# Reshaping a minibinder for a fasciclin domain protein

The target is a fasciclin domain-containing protein from the bacterial family Balneolaceae, and the sequence used here may be just one domain of it.

Target sequence: MRPLLLTLFLSLLLNSCMQDKKPVPQQNPEVPNNIMSEEMTILDFISEKEDFSNFLHLIKHVNLDDTLDQEGSFTLLIPSNKAMDKISPEKIEYLLKKENKGLLTEIIELHFVREKYRLNELTNKQELNTFRPTSNIHVRIKENSLTLSQGIPVNSFVGFSNGNIIVVDRILVHLTI

The site combines a leucine-rich helix near the target's N terminus with neighboring helices and loops that mix greasy and charged side chains. The binder has 69 residues in three helices.

Starting binder: MSEREEIKERIKKIVKAIIKLENGDFESEEERKDLIHKVEIHQDFFLFQLNDYGDEDLRQELIEYIEEQ

The two are predicted to dock like this:
Amino acid sequence: MRPLLLTLFLSLLLNSCMQDKKPVPQQNPEVPNNIMSEEMTILDFISEKEDFSNFLHLIKHVNLDDTLDQEGSFTLLIPSNKAMDKISPEKIEYLLKKENKGLLTEIIELHFVREKYRLNELTNKQELNTFRPTSNIHVRIKENSLTLSQGIPVNSFVGFSNGNIIVVDRILVHLTI
Amino acid sequence: MSEREEIKERIKKIVKAIIKLENGDFESEEERKDLIHKVEIHQDFFLFQLNDYGDEDLRQELIEYIEEQ
């Protein structure tokens, strides 16, 4: 007789089949687009903003903060502290354990897109290359919504010396309540 | 290792943790909570990765793997 938890896992796998997300006439919701100074790096900006402190802490934990201060052209997909509040403190504590640094690194790398993008440059079904070599961010545009894999953009900051920021409403994996 | 192999290794970690939970193979409530978080987080990342990878033959292979456990 199959254990209950394995049966529940099997049902998750069976129910995670691809859902058809048909394109609709493109009408992007209004997402703020803030113009920044080319004298400022992405690291300068998010270090000054309390609202990004929780995700910045994770970035520093996996030693990716130096990338945010270096020359280049990339896009940071960053959840605000409000978005990070959707994750239980126990899950965050688990990810911060030394043995889980590899898993956390994989999650954080999904948020570093290798090219500089603005929201109005994105097209339906576009794939954005990330710092995680085997994974891309998938752009979906449906009805009045745009998603970056599973995140919904809620703000953007463009024109840093080393790239752009898109603020998303969640961390970009299924880390939900 | 390839992404296909990563997905296969990840499901093995999930199944191991689930079996420990089902068997009560832990000595404290702290250990039990750790196993629960391990299952939840690895399931979340596994489903993200599997759906993004989009290989239906692999999905069927993994369904059969779970059914054999």

All structures and binding effects here are computed estimates, and none has been tested by experiment. Each design adds substitutions to the best binder so far, called the parent, and is compared with it.

## Design 1: I11L/D34G/I41F

Binder Ile11 rests on target Phe9. Binder Asp34 touches target Tyr94 and forms a salt bridge with Lys97, while binder Ile41 sits among target Lys91, Tyr94, Leu95 and Leu175.

Q: Would I11L/D34G/I41F be a step backward?

A: Yes, predicted binding worsens sharply, and the parent stays. No reliable bound arrangement emerges. Glycine removes a charge and may loosen helix 2, while phenylalanine may crowd the space that isoleucine fills.

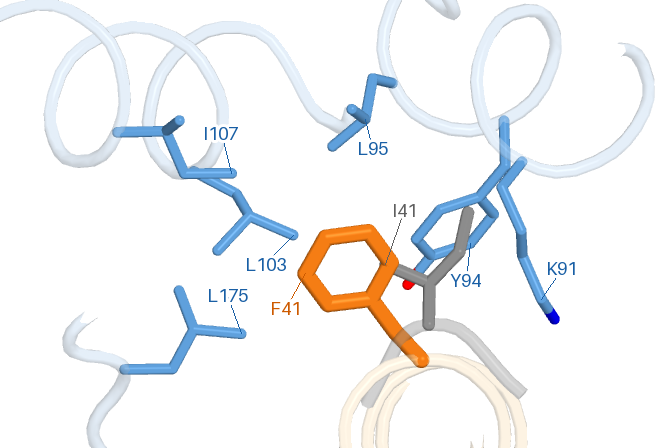
I41F near target Tyr94, Leu95 and Leu175, with the old side chain gray, the new one orange and target residues blue. In every panel, a dashed line is a polar contact in that particular model; the text follows the consensus of the predictions, so the two can differ.

## Design 2: E22H/N51D

Binder Glu22 touches target Pro3 and Leu5 and hydrogen-bonds to the backbone of Leu4 and Leu5. Binder Asn51 bonds to the backbone of target Ser16.

Q: What is the predicted effect of E22H/N51D?

A: Negative, so neither is kept. Binder His22 retains only target Pro3, and binder Asp51 just grazes target Ser16 and Gln150. A carboxylate suits the exposed backbone NH groups at the start of a helix, so losing that cap may contribute.

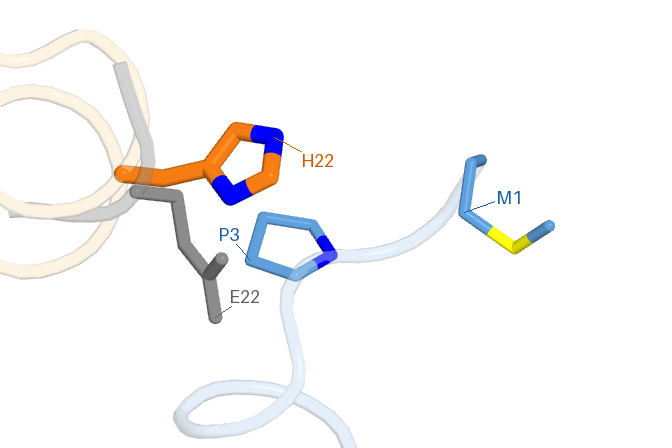
E22H near target Met1 and Pro3, with the old binder laid onto the new pose.

## Design 3: K38L/E40Y/L47I

Binder Lys38 leans on target Tyr94, binder Glu40 pairs with target Lys91, and binder Leu47 meets target Leu12 and Leu13.

Q: Is K38L/E40Y/L47I expected to bind more or less tightly than the parent?

A: Far less tightly, and it is dropped. Its placement is too uncertain to read contacts from. Removing a salt bridge and adding a beta-branched side chain to the helix are both possible costs.

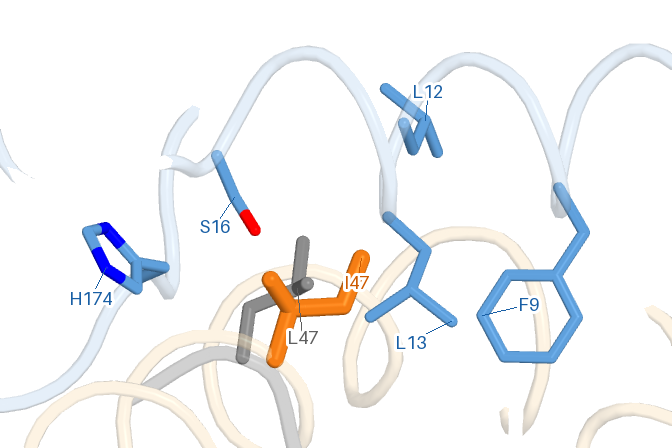
L47I laid onto the parent's pose, near target Leu12 and Leu13.

## Design 4: F46Y/F48M/Q69N

Binder Phe46 lies against target Phe9 and Leu13, and binder Phe48 against target Leu110 and Val173. Binder Gln69 only brushes target Leu6.

Q: Would F46Y/F48M/Q69N set this binder back?

A: Yes, modeled binding worsens, and the parent remains. Without a trustworthy complex the cause is a guess: tyrosine may bury a hydroxyl among greasy residues, or methionine may replace the ring poorly.

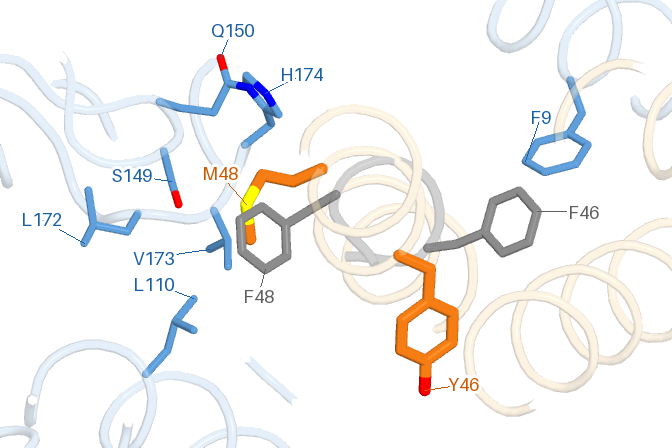
F48M and F46Y with target Phe9, Leu110, Leu172 and Val173.

## Design 5: R10Q/F46V

Binder Arg10 forms a salt bridge with target Glu106 but also lies near the positive target Arg132. Binder Phe46 contacts target Phe9 and Leu13.

Q: What is the computed effect of R10Q/F46V on binding?

A: Negative, and both are discarded. The variant has no dependable placement. Glutamine gives up the attraction along with the repulsion, and valine may be too short for the greasy patch.

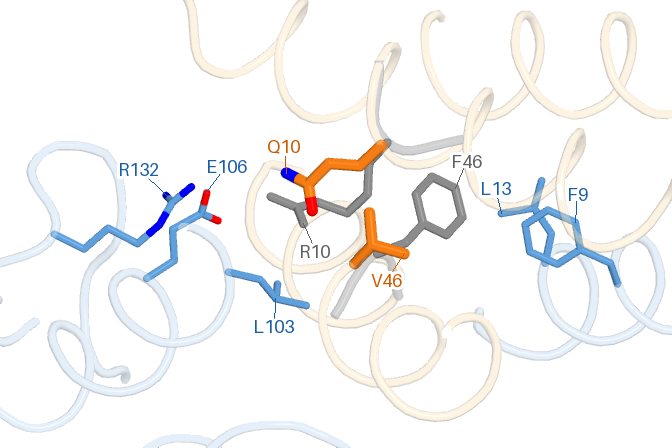
R10Q and F46V laid onto the parent's pose, with target Phe9, Leu13, Glu106 and Arg132.

## Design 6: F45L/D52S

Binder Phe45 sits among target Leu103, Glu106, Ile107 and Val173. Binder Asp52 hydrogen-bonds to target His138.

Q: Does F45L/D52S bind more or less tightly in the prediction?

A: Far more tightly, and it becomes the parent. Binder Leu45 keeps target Leu103, Ile107 and Val173, while binder Ser52 lightly brushes target Thr134, Ser135, Asn136 and His138. Leucine may fit the hollow more easily, and serine may avoid a partly buried charge. The two arrive together, so neither can claim the gain alone.

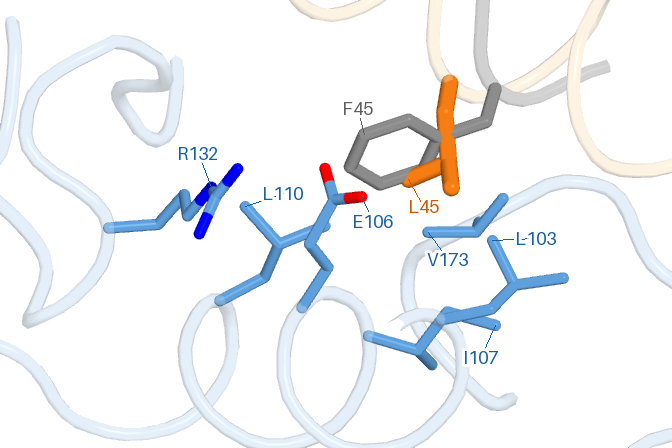
F45L among target Leu103, Glu106, Ile107 and Val173.

## Design 7: I11N/D34E

Binder Ile11 touches target Phe9, and binder Asp34 engages target Tyr94 and Lys97.

Q: Would I11N/D34E be a step backward?

A: Yes, a large one in predicted binding, so the parent stays. Binder Asn11 finds no lasting partner, and binder Phe46 also loses target Phe9. Binder Glu34 keeps the salt bridge but leaves target Tyr94. Thinner packing around both target rings plausibly explains the drop.

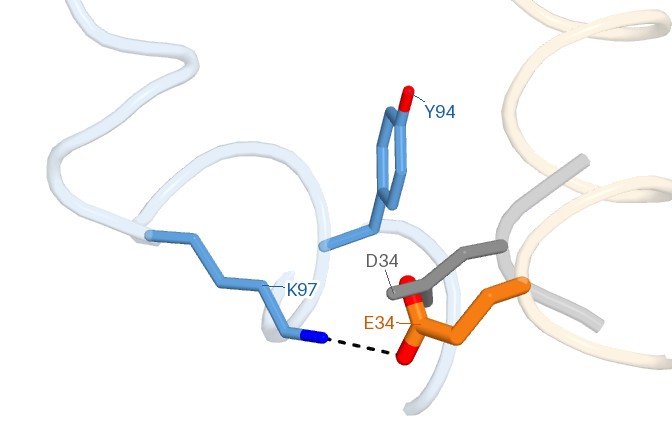
D34E beside target Tyr94 and Lys97.

## Design 8: Q49L/S52Q

Binder Gln49 skims target Glu106 and Ser135, and binder Ser52 skims the target stretch from Thr134 to His138.

Q: How is Q49L/S52Q predicted to affect binding?

A: Negatively, by a wide margin, and it is set aside. Binder Leu49 reaches target Arg132, and binder Gln52 hydrogen-bonds to target His138 and Ser149. These additions do not explain the loss, although binder Glu67 does let go of target Arg2 and Leu10.

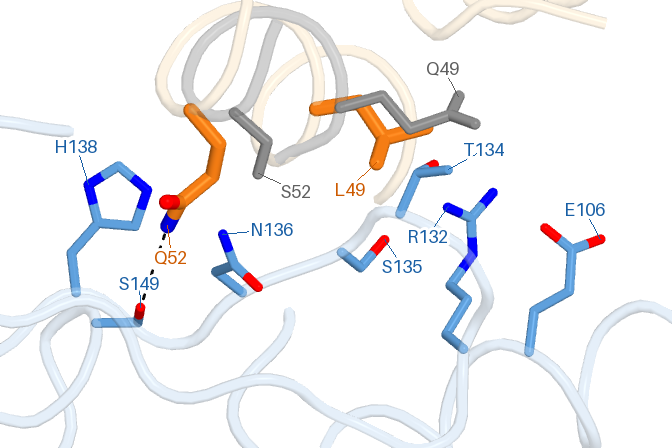
S52Q and Q49L with target Arg132, His138 and Ser149.

## Design 9: E3A/D44E

Binder Glu3 rests on target Thr134, and binder Asp44 on target His174.

Q: Should we expect E3A/D44E to bind more or less tightly?

A: More tightly, by prediction, making it the new parent. Binder Ala3 still touches target Thr134, while binder Glu44 reaches target Val173 as well as His174. Elsewhere, binder Asn51 gains a hydrogen bond to target His138, and binder Arg59 gains one to target Leu14. Glutamate's extra reach and alanine's liking for helices may both help.

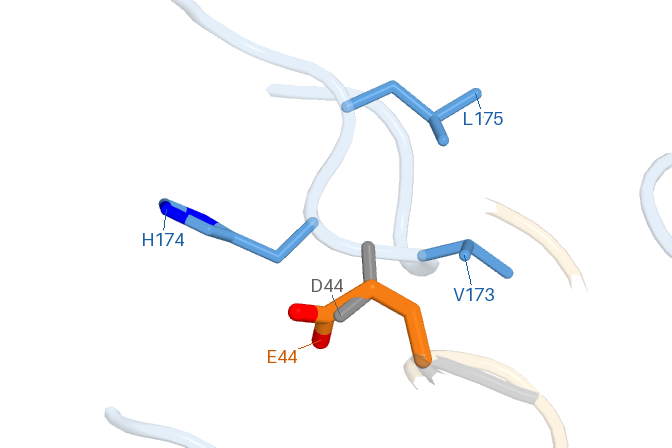
D44E near target Val173, His174 and Leu175.

## Design 10: A3E/H42Q

Binder Ala3 contacts target Thr134, and binder His42 lies against target Leu103.

Q: Would A3E/H42Q lose ground?

A: Yes, computed binding weakens, and the parent holds. The restored binder Glu3 still meets target Thr134, but binder Gln42 scarcely reaches target Leu103. The salt bridge from binder Glu30 to target Lys97 also disappears. Losing the histidine's packing may matter, though the reversal at position 3 could share the blame.

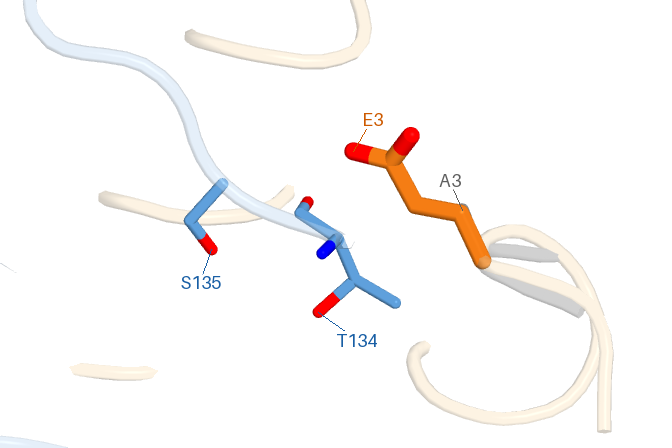
A3E beside target Thr134 and Ser135.

## Design 11: E22V/L47H/Q69H

Binder Glu22 caps the target helix at Leu4 and Leu5. Binder Leu47 touches target Leu12, and binder Gln69 grazes target Leu6.

Q: What is the modeled effect of E22V/L47H/Q69H?

A: Negative, so none carries forward. Binder Val22 and His69 make no persistent contact, and binder His47 only brushes target Ser16. Binder Leu21 also loses target Leu5. As with E22H, the missing cap is a reasonable suspect.

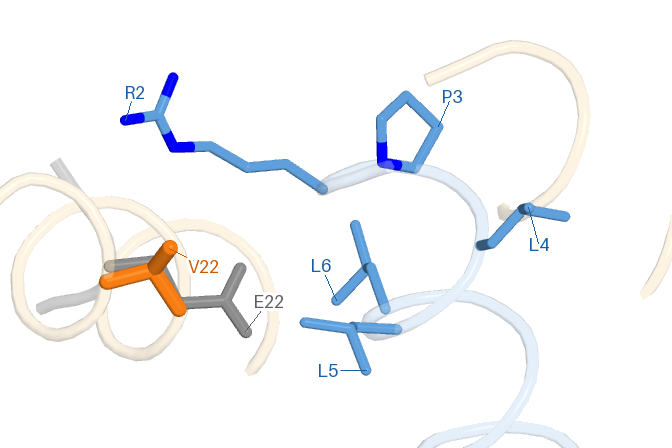
E22V near target Pro3, Leu4 and Leu5.

## Design 12: S2V/I41R/S52N

Binder Ser2 hardly reaches target Thr134, while binder Ile41 nestles among target Tyr94, Leu95, Leu103 and Leu175. Binder Ser52 now touches target Ser135 and Asn136, bonding to the latter's backbone.

Q: Is S2V/I41R/S52N predicted to hold the target more or less tightly?

A: Much less tightly, and the parent stays. No convincing complex forms in the model. Arginine probably brings a charge into a hydrophobic pocket, and asparagine may be too bulky where serine fits.

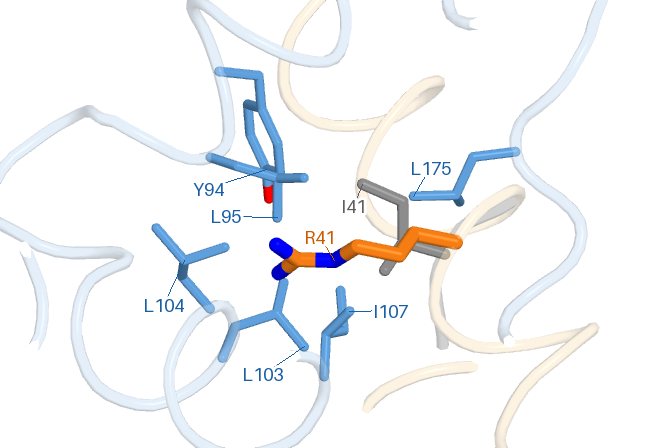
I41R laid onto the parent's pose, among target Tyr94, Leu95, Leu103 and Leu175.

## Design 13: E6N/L47V/R59S

Binder Glu6 pairs with target Arg132 and hydrogen-bonds to Thr134, close to the like-charged target Glu106. Binder Leu47 touches target Leu12, and binder Arg59 bonds to the target backbone at Leu13, Leu14 and Ser16.

Q: Would E6N/L47V/R59S be a step backward?

A: No, predicted binding more or less stands still, and the parent is retained. Binder Asn6 keeps target Thr134, binder Val47 makes only glancing contacts, and binder Ser59 has no stable partner. The binder shifts, bringing its Ile11 onto target Leu8 and its Ile18 onto target Leu4, which may offset the lost bonds.

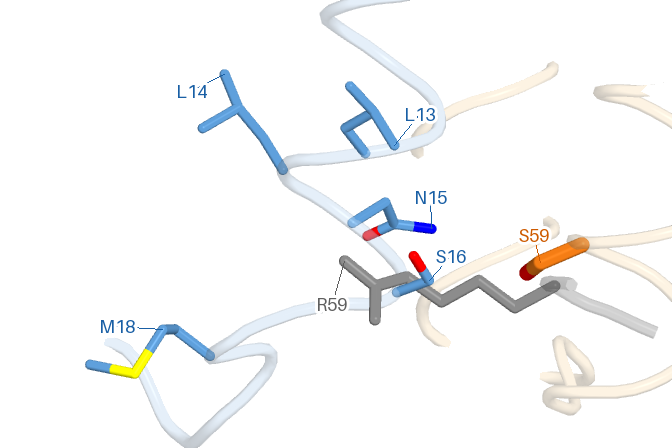
R59S near target Leu13, Leu14, Ser16 and Met18.

## Design 14: I14M/I63K

Binder Ile14 sits on target Phe9, and binder Ile63 on target Leu10, Leu13 and Leu14.

Q: What is the expected effect of I14M/I63K?

A: Neutral, so the parent stays. In a shifted complex, binder Met14 meets target Leu8, and binder Lys63 lies along target Phe9, Leu12 and Leu13. Lysine's long hydrocarbon stem may stand in for isoleucine.

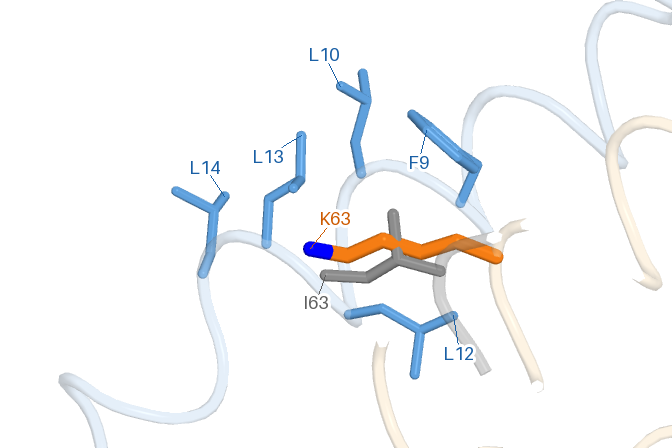
I63K with target Phe9, Leu10, Leu12, Leu13 and Leu14.

## Design 15: I11F/Q43D/Y53H

Binder Ile11 and Gln43 both touch target Phe9. Binder Tyr53 covers target Pro133 through Ser135 and hydrogen-bonds to the proline's backbone.

Q: Does I11F/Q43D/Y53H bind more or less tightly in the model?

A: About equally, by prediction, and it is not adopted. The binder moves again, with its Phe11 on target Leu8 and Leu12, its Asp43 grazing target Leu8, and its His53 bonding to the backbone of target Thr134. The leucine-rich helix seems to offer alternative surfaces of similar value.

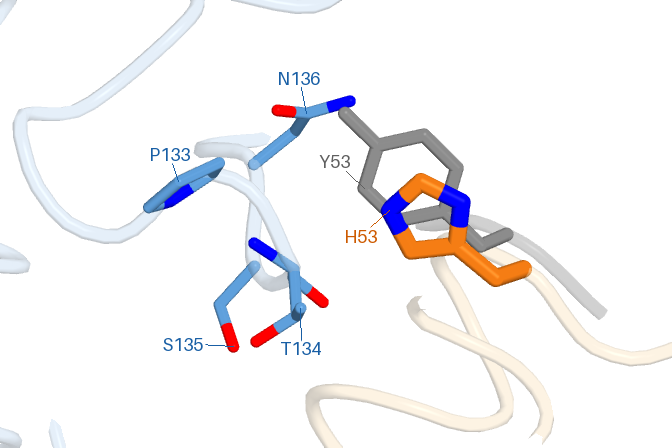
Y53H beside target Pro133, Thr134 and Ser135.

## Design 16: F46L/Y53L/E67K

Binder Phe46 contacts target Phe9 and Leu13, binder Tyr53 lies on the target loop at Pro133, and binder Glu67 touches target Leu10.

Q: Would F46L/Y53L/E67K set the binder back?

A: No, it is a predicted step forward, and all three are kept. Binder Leu46 holds target Phe9, while binder Leu53 has no regular contact. Binder Lys67 keeps target Leu10 and bonds through its backbone to target Arg2. Binder Ile66 picks up target Leu13, and binder Arg10 no longer sits close to target Arg132. Easier packing and less repulsion may outweigh the lost tyrosine contacts.

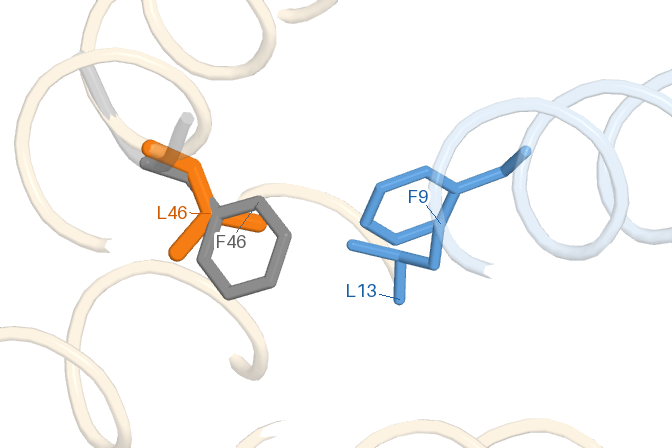
F46L with target Phe9 and Leu13.

## The resulting binder

Design 16 is the best overall, with a confidently modeled interface and far better predicted binding than the start. It carries E3A/D44E/F45L/F46L/D52S/Y53L/E67K.

Final binder: MSAREEIKERIKKIVKAIIKLENGDFESEEERKDLIHKVEIHQELLLFQLNSLGDEDLRQELIEYIKEQ

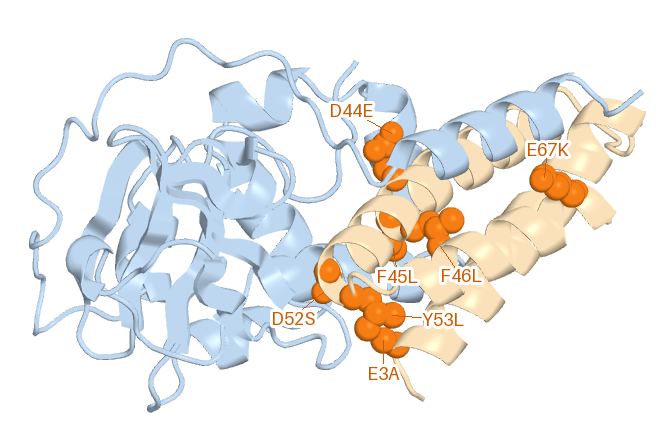
The whole final complex, with the target pale blue, the binder pale orange and side chains that differ from the start as orange spheres.

## What this target wants

The predictions favor hydrophobic side chains on two surfaces, although every design changes several residues, so individual preferences are inferred. Binder Ile11, Ile14, Ile18, Leu46, Leu47, Ile63 and Ile66 enclose the target helix bearing Phe9. Binder Ile41, Leu45 and Phe48 cover the patch containing target Tyr94, Leu103, Leu110 and Val173. Leucine appears to suit binder positions 45 and 46.

Around that core, the models favor binder Glu22 as a helix cap, glutamate at binder position 44 and a small serine at 52. Binder Glu6, Arg10, Asp34 and Glu40 pair with target Arg132, Glu106, Lys97 and Lys91, respectively.

On the binder, the predictions argue against a polar residue at 11, a ring or charge at 41, larger side chains at 52, and removing the carboxylate at 22. Extra contacts alone are a poor guide, since a design can add hydrogen bonds and still lose predicted affinity.